Designing a minibinder for the activation domain of methionine synthase

The target is the activation domain of vitamin B12 dependent methionine synthase from Eubacteriales.

Target sequence: MERRKPAAIDRATALRYMGASGWTPDAATAVLLDKAEQTVLTAAAPRAVYRRLPRTALPLENCGSDLTRHLQGCDEVLLLAATLGAEVDKLLRRMELTDIALAAAADALASVLLEQVCDELENEIRAQIEAQGVFMTGRYAPGYGDCPLELNDALCLAADTVRGCGLAVTPQHLLTPRKSTTAILGIADHPVTGTRAGCATCHLKETCSFRKRGTTCFTQD

Starting binder sequence: MNEVLSEVESTLPTSAGPRRVRYVRELPNARGRIVESYDVLDADGRVLLSARFSSPQSASRPAREFVGGLTLFELYRRASRLQR

A model of the two together, with the target as the first chain:
């Protein structure tokens, strides 16, 4: 399913992904970021799929304690998958060969763009289902915390991501195209506690460079 | 660390001329994180500056953490000032 493409990318978040703490872009860097953003926005063709299923429809029992806690009290799940498409991947590979600073900027901007696409979709779904008296957790991705990447195989099969948005899983359980994401959200008939992972629940909090610098790797409200 | 997913030699354009950069992505470690590294090289292939990151395999939140070395902006700024 085609998704609306945001008109702009949250550049402040992309800069934080690149380790901007203590460093401010000069005029040449600002031109680089303008070029990277325009190029990414032109190449991106956002697509997504989602599917609501009983929790028992996926093999979630042995997928780590973090996911179990995230889904506590939920009898259903929402599977969500999104991609910016293969043209962004081709773009990034070409940049990597010729201008590594441009490639790094474009990579960070593409990641932020994908998160913006997912946030908009999640908000639309949440508004629809919560109007019907059910509640939905935030997104939890395979590979976060103690959740194995292998869950991507079952998720993508159950959501039919290949046909639905051109998103596939490699033999290494990675997603292709590279700027793609998968997530599981819990659904319950009562208010839920599983929110998007934050710094307090991050397994990297003792080694995280963002925390050491007094910031986060995500946009704060 | 895991098997190399990709390795390329690239350039970093600067006002003082292009710099050689080796960019490496590694396959996910046991915790499902990909490591990326940027090494600025001299003519002999010695590493002059380095930046390393790890991130979860999927897009992006909470995505990147520096593992060691410089941040990307610090690496870029110092590479632009090299006199070689």
């Amino acid at each position: 399913m085609e998704r609306r493409k945001p008109a702009a990318i949250d550049r402040a978040t992309a800069l934080r992904y690149m380790g901007a703490s203590g460093w401010t872009p000069d005029a040449a860097t600002a031109v680089l970021l303008d070029k990277a953003e325009q190029t990414v926005l032109t190449a991106a063709a956002p697509r997504a799929v989602y599917r609501r299923l009983p929790r028992t429809a996926l093999p979630l029992e042995n997928c780590g304690s973090d996911l179990t806690r995230h889904l506590q009290g939920c009898d259903e799940v929402l599977l969500l998958a999104a991609t910016l498409g293969a043209e962004v991947d081709k773009l990034l590979r070409r940049m990597e060969l010729t201008d590594i600073a441009l490639a790094a900027a474009a990579d960070a901007l593409a990641s932020v763009l994908l998160e913006q696409v997912c946030d908009e979709l999640e908000n639309e779904i949440r508004a629809q289902i919560e109007a019907q008296g059910v509640f939905m957790t935030g997104r939890y991705a395979p590979g976060y915390g103690d959740c194995p990447l292998e869950l991507n195989d079952a998720l993508c099969l159950a959501a039919d991501t290949v046909r639905g948005c051109g998103l596939a899983v490699t033999p290494q359980h990675l997603l292709t195209p590279r700027k793609s994401t998968t997530a599981i959200l819990g659904i319950a008939d009562h208010p839920v506690t599983g929110t998007r992972a934050g710094c307090a629940t991050c397994h990297l909090k003792e080694t995280c460079s963002f925390r050491k610098r007094g910031t986060t790797c995500f946009t704060q409200d | 660390m895991n098997e190399v997913l990709s390795e390329v030699e690239s350039t970093l354009p600067t006002s003082a001329g292009p710099r050689r950069v080796r960019y490496v992505r590694e396959l996910p470690n046991a915790r499902g994180r990909i490591v990326e590294s940027y090494d600025v090289l001299d003519a002999d292939g010695r590493v002059l500056l380095s930046a390393r990151f790890s991130s979860p395999q999927s897009a992006s939140r909470p995505a990147r953490e520096f593992v060691g070395g410089l941040t990307l902006f610090e690496l870029y700024r110092r590479a632009s000032r090299l006199q070689r």

All structures and effects described here are computed, by predicting each complex and assessing its interface, rather than measured.

The first variant changes P to A at position 62 of the binder, and it ranks higher than the starting design. In this loop, proline rests against target C217, whereas alanine just grazes target Y17. Binder Q57 gains a hydrogen bond to the backbone of target R178, and binder R61 loses a backbone hydrogen bond to target Y144. Removing the rigid ring may let the loop settle more comfortably. This variant becomes the template, the best design so far, on which new mutations are made.

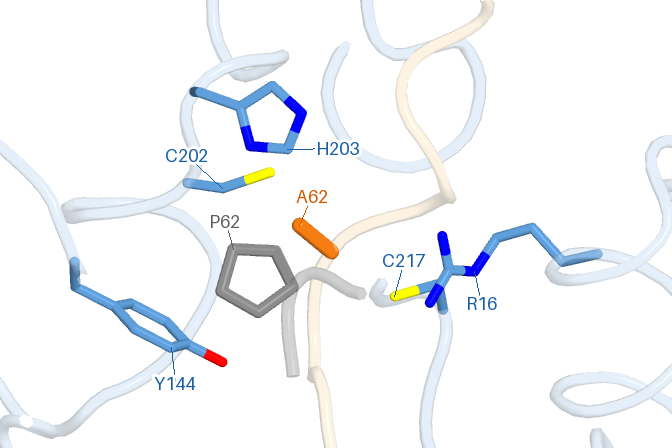
P to A at position 62, with the old side chain in gray, the new one in orange, and target residues including R16, Y144 and C217 in blue. Dashes in these pictures mark polar contacts in a single prediction; the text goes by what most predictions agree on, which may be fewer bonds.

Changing S to D at position 60 is predicted to be very harmful. The loop serine only brushes target Y17, E115 and Y144, while aspartate forms salt bridges with target R139 and R196. Elsewhere, however, binder F73 loses its backbone hydrogen bond with target M18, and binder P28 leaves target L149. The new charge pairs may come at the expense of the wider fit.

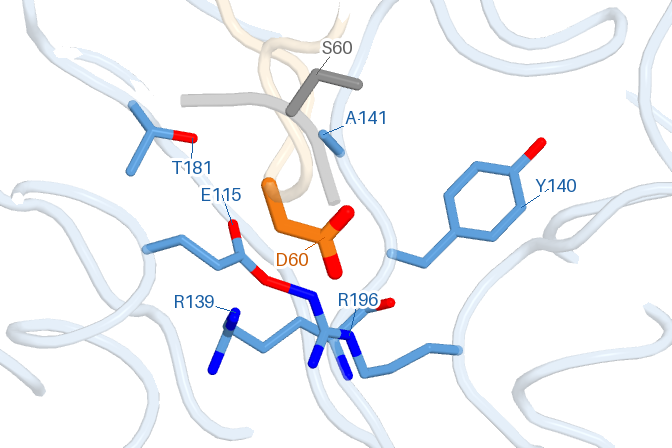
S to D at position 60 near target E115, R139 and R196, with the old binder laid onto the new pose.

With L to D at position 12, the design ranks far lower. This leucine sits in the binder's first strand and lies against target I100 and A101. The variant cannot be placed reliably on the target, so its contacts are unknown, but a charged group is probably a poor match for that nonpolar patch.

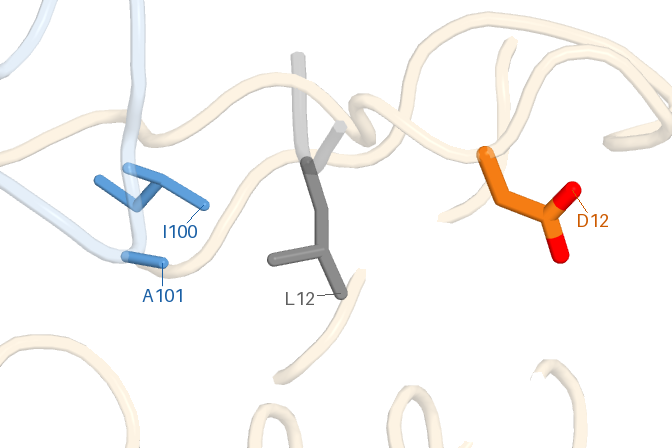
L to D at position 12, laid onto the template's pose beside target I100 and A101.

The mutation F to D at position 73 is predicted to diminish binding sharply. From the binder's helix, phenylalanine contacts target A20 and W23, while its backbone hydrogen bonds with that of target M18. With aspartate, the prediction finds no convincing arrangement. The likely cause is that a small, charged side chain cannot replace the ring's hydrophobic contact.

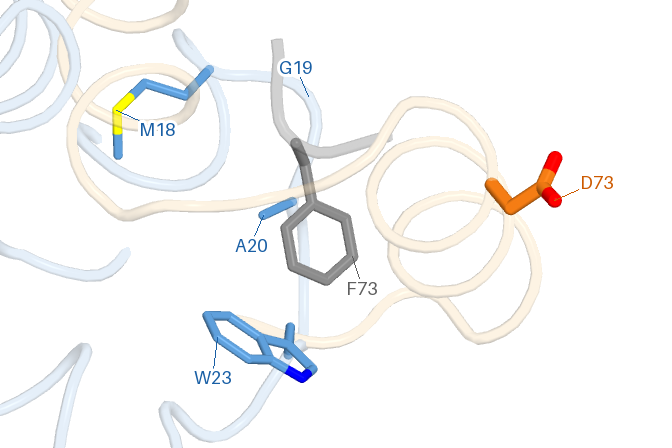
F to D at position 73, overlaid on the template's pose with target M18, A20 and W23.

Next comes Q to S at position 57, and the modelled interface deteriorates. The loop glutamine lies along target L174 and L175 and hydrogen bonds to the target backbone at L175 and R178. Serine instead touches target L149, and the binder shifts position. It seems too short to reach the backbone groups that glutamine holds.

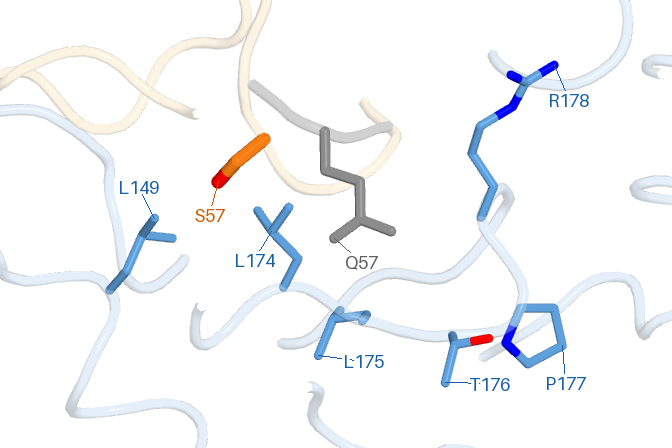
Q to S at position 57, with target L149, L174, L175 and R178.

A variant with I to E at position 34 ranks far below the template. Isoleucine, in the third strand, sits against target L174. Glutamate trades that for a salt bridge with target R178, which also pairs with binder E36, while binder P28 loses touch with target L149. The nonpolar contact appears to be worth more than the charge pairs, perhaps because charged groups must shed water to meet.

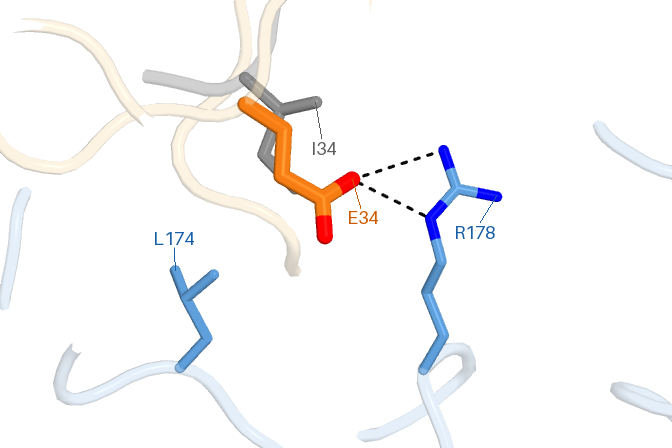
I to E at position 34, with target L174 and R178.

Back in the loop, S to Y at position 60 is predicted to be strongly harmful. Serine makes only light contact with target Y17, E115 and Y144, and the tyrosine variant has no dependable placement. Since aspartate also does poorly here, the position may need a small, neutral residue.

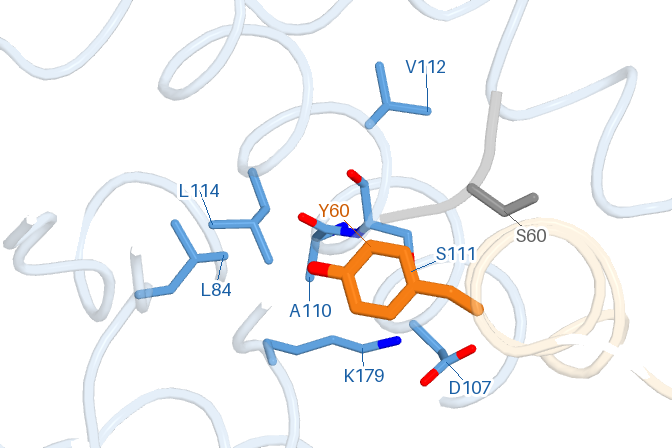
S to Y at position 60, laid onto the template's pose near target D107, S111 and L114.

The design ranks lower with R to Q at position 33. This loop arginine skims target H203, and glutamine is similarly faint against target G143, H203 and L204. Binder R31 and A63 pick up contacts with target H203 and C217, respectively, while binder R25 loses its contact with target R178. These mixed changes do not clearly explain the drop.

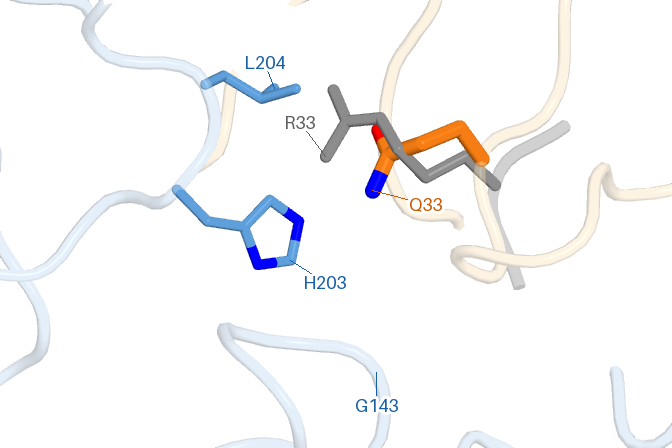
R to Q at position 33, with target G143, H203 and L204.

Mutating F to L at position 73 is predicted to diminish binding greatly. Phenylalanine leans on target A20 and W23, but with leucine the binder's placement becomes uncertain, as it does with aspartate. Hydrophobic character alone therefore seems insufficient, and the size or flat face of the aromatic ring probably matters.

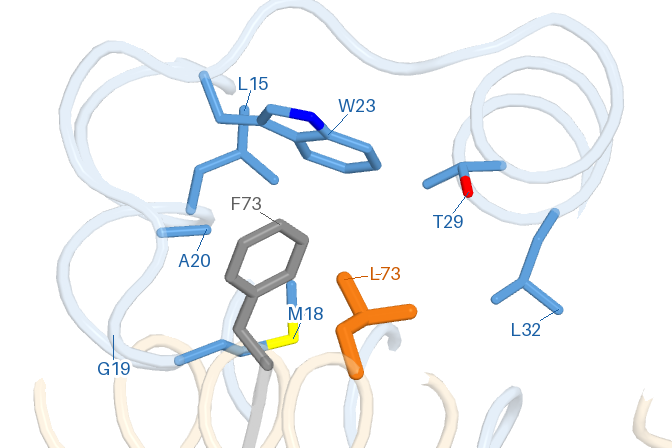
F to L at position 73, overlaid on the template's pose with target M18, A20, W23 and their neighbors.

The mutation R to Y at position 64 is predicted to be harmful. In the template, this loop arginine touches target Y17 and forms a salt bridge with target D107. Tyrosine keeps the Y17 contact but has no positive charge to offer the aspartate, which may account for the loss.

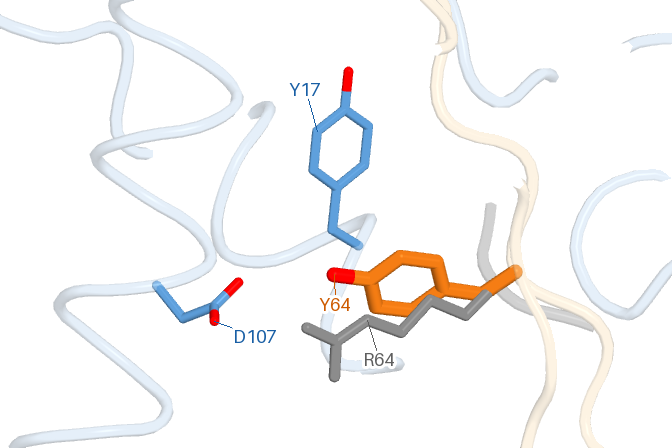
R to Y at position 64, with target Y17 and D107.

With R to W at position 64, the modelled interface also deteriorates. Tryptophan spreads across target Y17, M18, D107 and A108, reaching more of the surface than arginine does, but the salt bridge is again absent. Both aromatic variants suggest that a ring cannot make up for arginine's polar interactions.

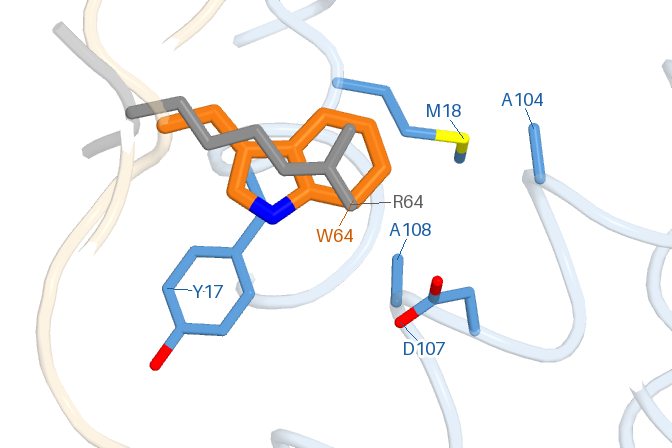
R to W at position 64, with target Y17, M18, D107 and A108.

Changing Q to D at position 57 ranks much lower. Aspartate stays against target L174 but gives up glutamine's hydrogen bonds to the target backbone at L175 and R178. The backbone bond between binder F73 and target M18 also disappears. Like serine, aspartate is shorter than glutamine, and its charged end cannot donate a hydrogen bond, so both reach and the amide group probably count.

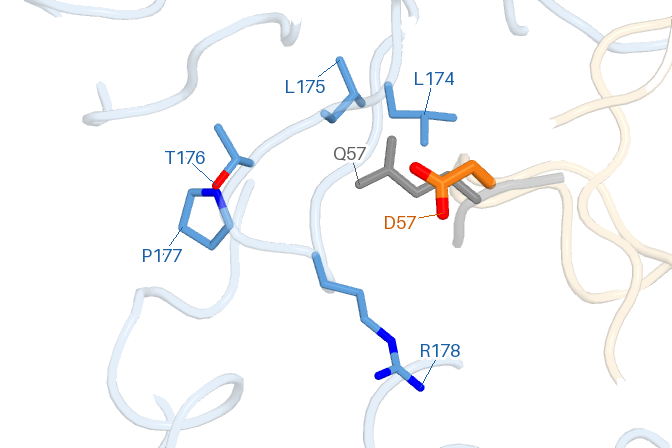
Q to D at position 57, beside the target stretch from L174 to R178.

The mutation Y to F at position 76 is predicted to boost binding. On the binder's helix, tyrosine contacts target A101, whereas phenylalanine nestles among target M18, I100, A101 and A104. The side chains differ only by a hydroxyl, and removing that polar group plausibly lets the ring fit this hydrophobic patch more closely. The template now carries A62 and F76.

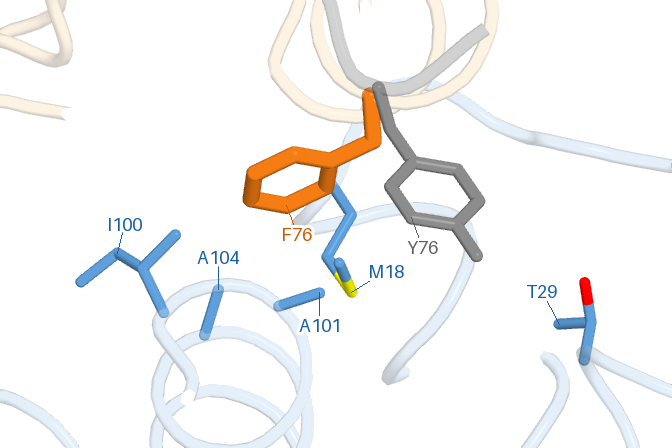
Y to F at position 76, with target M18, I100, A101 and A104.

On this new template, S to D at position 60 ranks lower. Here the serine's backbone hydrogen bonds to target Y144. Aspartate loses that bond and makes only glancing contact with target R139, while binder L5 comes away from target L174. A setback on both templates strengthens the case for a small, uncharged residue.

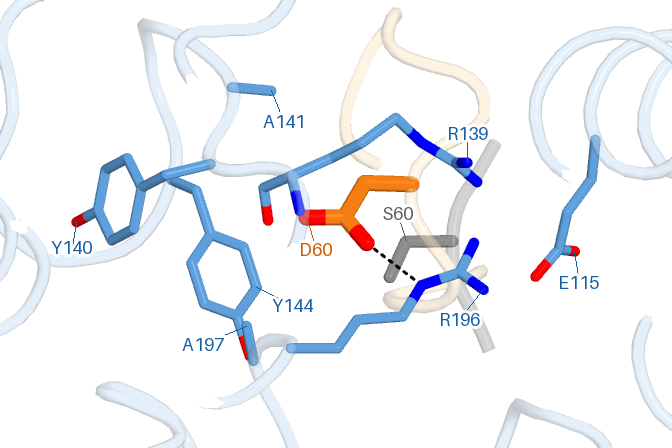
S to D at position 60, with target R139, Y144 and R196.

Changing A to R at position 59 is predicted to be harmless, leaving the ranking about the same. The loop alanine sits against target S111, while arginine only skirts target E115 and Y144, and binder R61 gains a contact with E115. These small gains and losses may cancel. The mutation is not carried forward.

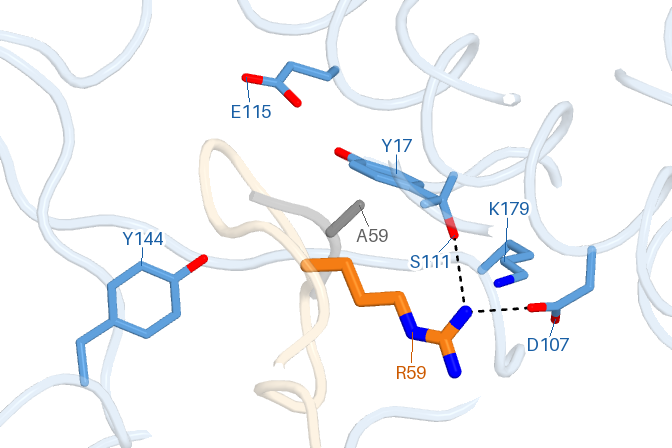
A to R at position 59, with target S111, E115 and Y144.

The modelled interface deteriorates severely with F to I at position 76. Isoleucine keeps contact with target M18, A101 and A104 and adds A105, but no longer reaches I100. Although binder L72 and F73 gain contacts, hydrogen bonds vanish between binder T11 and target T98 and between binder S58 and target T181. Binder L5 also leaves target L174. A shorter, branched side chain may seat the helix in a way that disturbs the rest of the interface.

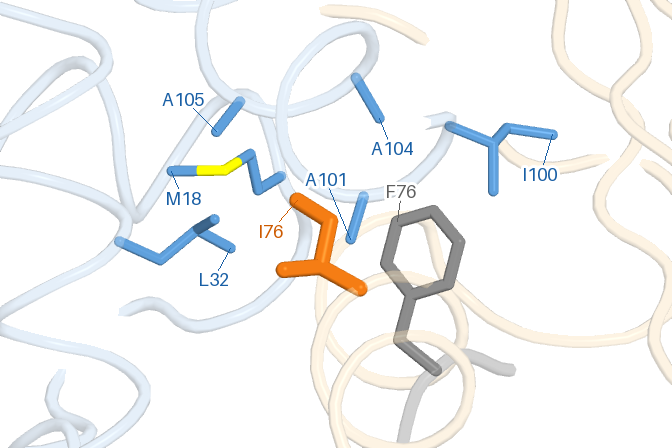
F to I at position 76, with target M18, I100, A101, A104 and A105.

Mutating R to P at position 61 is predicted to be helpful. The loop arginine forms a salt bridge with target D119 but also lies near the positive charge of target R196. Proline instead rests against target T13 and Y17, and binder P28 gains a contact with target Q172. Relief of repulsion, new packing and a stiffer loop could each contribute. P61 joins A62 and F76 in the template.

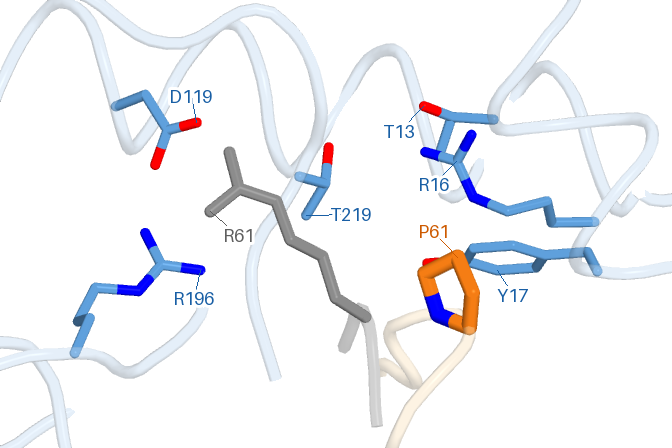
R to P at position 61, with target T13, Y17, D119 and R196.

A variant with L to V at position 72 ranks lower. This helix leucine engages target M18 through both packing and a backbone hydrogen bond. Valine loses the bond and only just reaches target M18 and A104. Binder L12, P61 and F76 also lose contacts with target I100, T13 and M18, respectively. Valine's shorter reach and weaker preference for helices may both be responsible, and leucine stays.

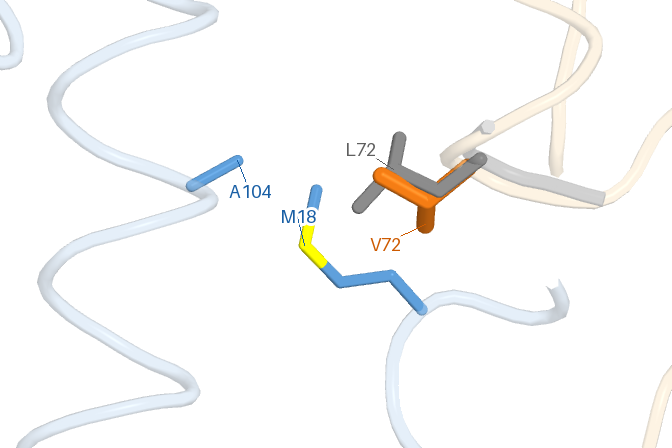
L to V at position 72, with target M18 and A104.

The best design overall combines R to P at position 61, P to A at position 62 and Y to F at position 76. It ranks far higher than the starting binder, and its interface is predicted with confidence.

Final binder sequence: MNEVLSEVESTLPTSAGPRRVRYVRELPNARGRIVESYDVLDADGRVLLSARFSSPQSASPAAREFVGGLTLFELFRRASRLQR

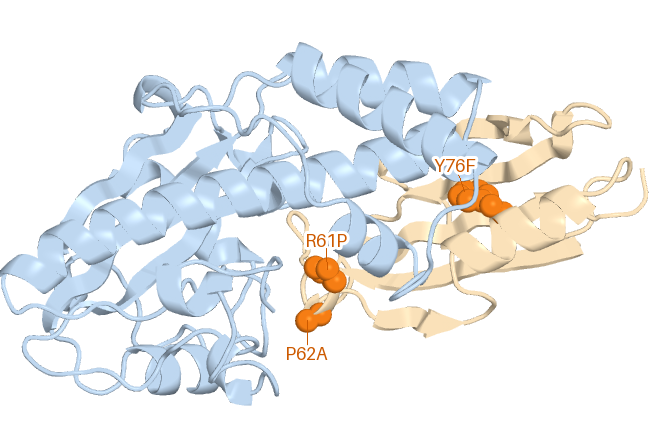
The whole final complex, with the target in pale blue, the binder in pale orange, and the changed side chains P61, A62 and F76 as orange spheres.

Against this target, the predictions favor well-fitted hydrophobic side chains. On the binder's helix, that means leucine at 72 against target M18, phenylalanine at 73 against target A20 and W23, and phenylalanine at 76 among target M18, I100, A101 and A104. On the strands, binder L12 covers target I100 and A101, and binder I34 meets target L174. Hydrogen bonds to the target backbone accompany this packing, including those from binder S10, T11 and especially Q57, where glutamine is preferred to shorter polar residues.

Further along the binder's loop, the predictions favor a small, neutral serine at 60, proline at 61 and alanine over proline at 62, while 59 tolerates arginine. Arginine is preferred to aromatics at 64, although in the final model it bonds to the backbone of target Y17 rather than pairing with target D107. The changes to avoid are acidic residues at the hydrophobic contacts, smaller side chains at 72, 73 or 76, and bulk or negative charge at 60. New salt bridges are not favored where they displace existing packing or backbone hydrogen bonds.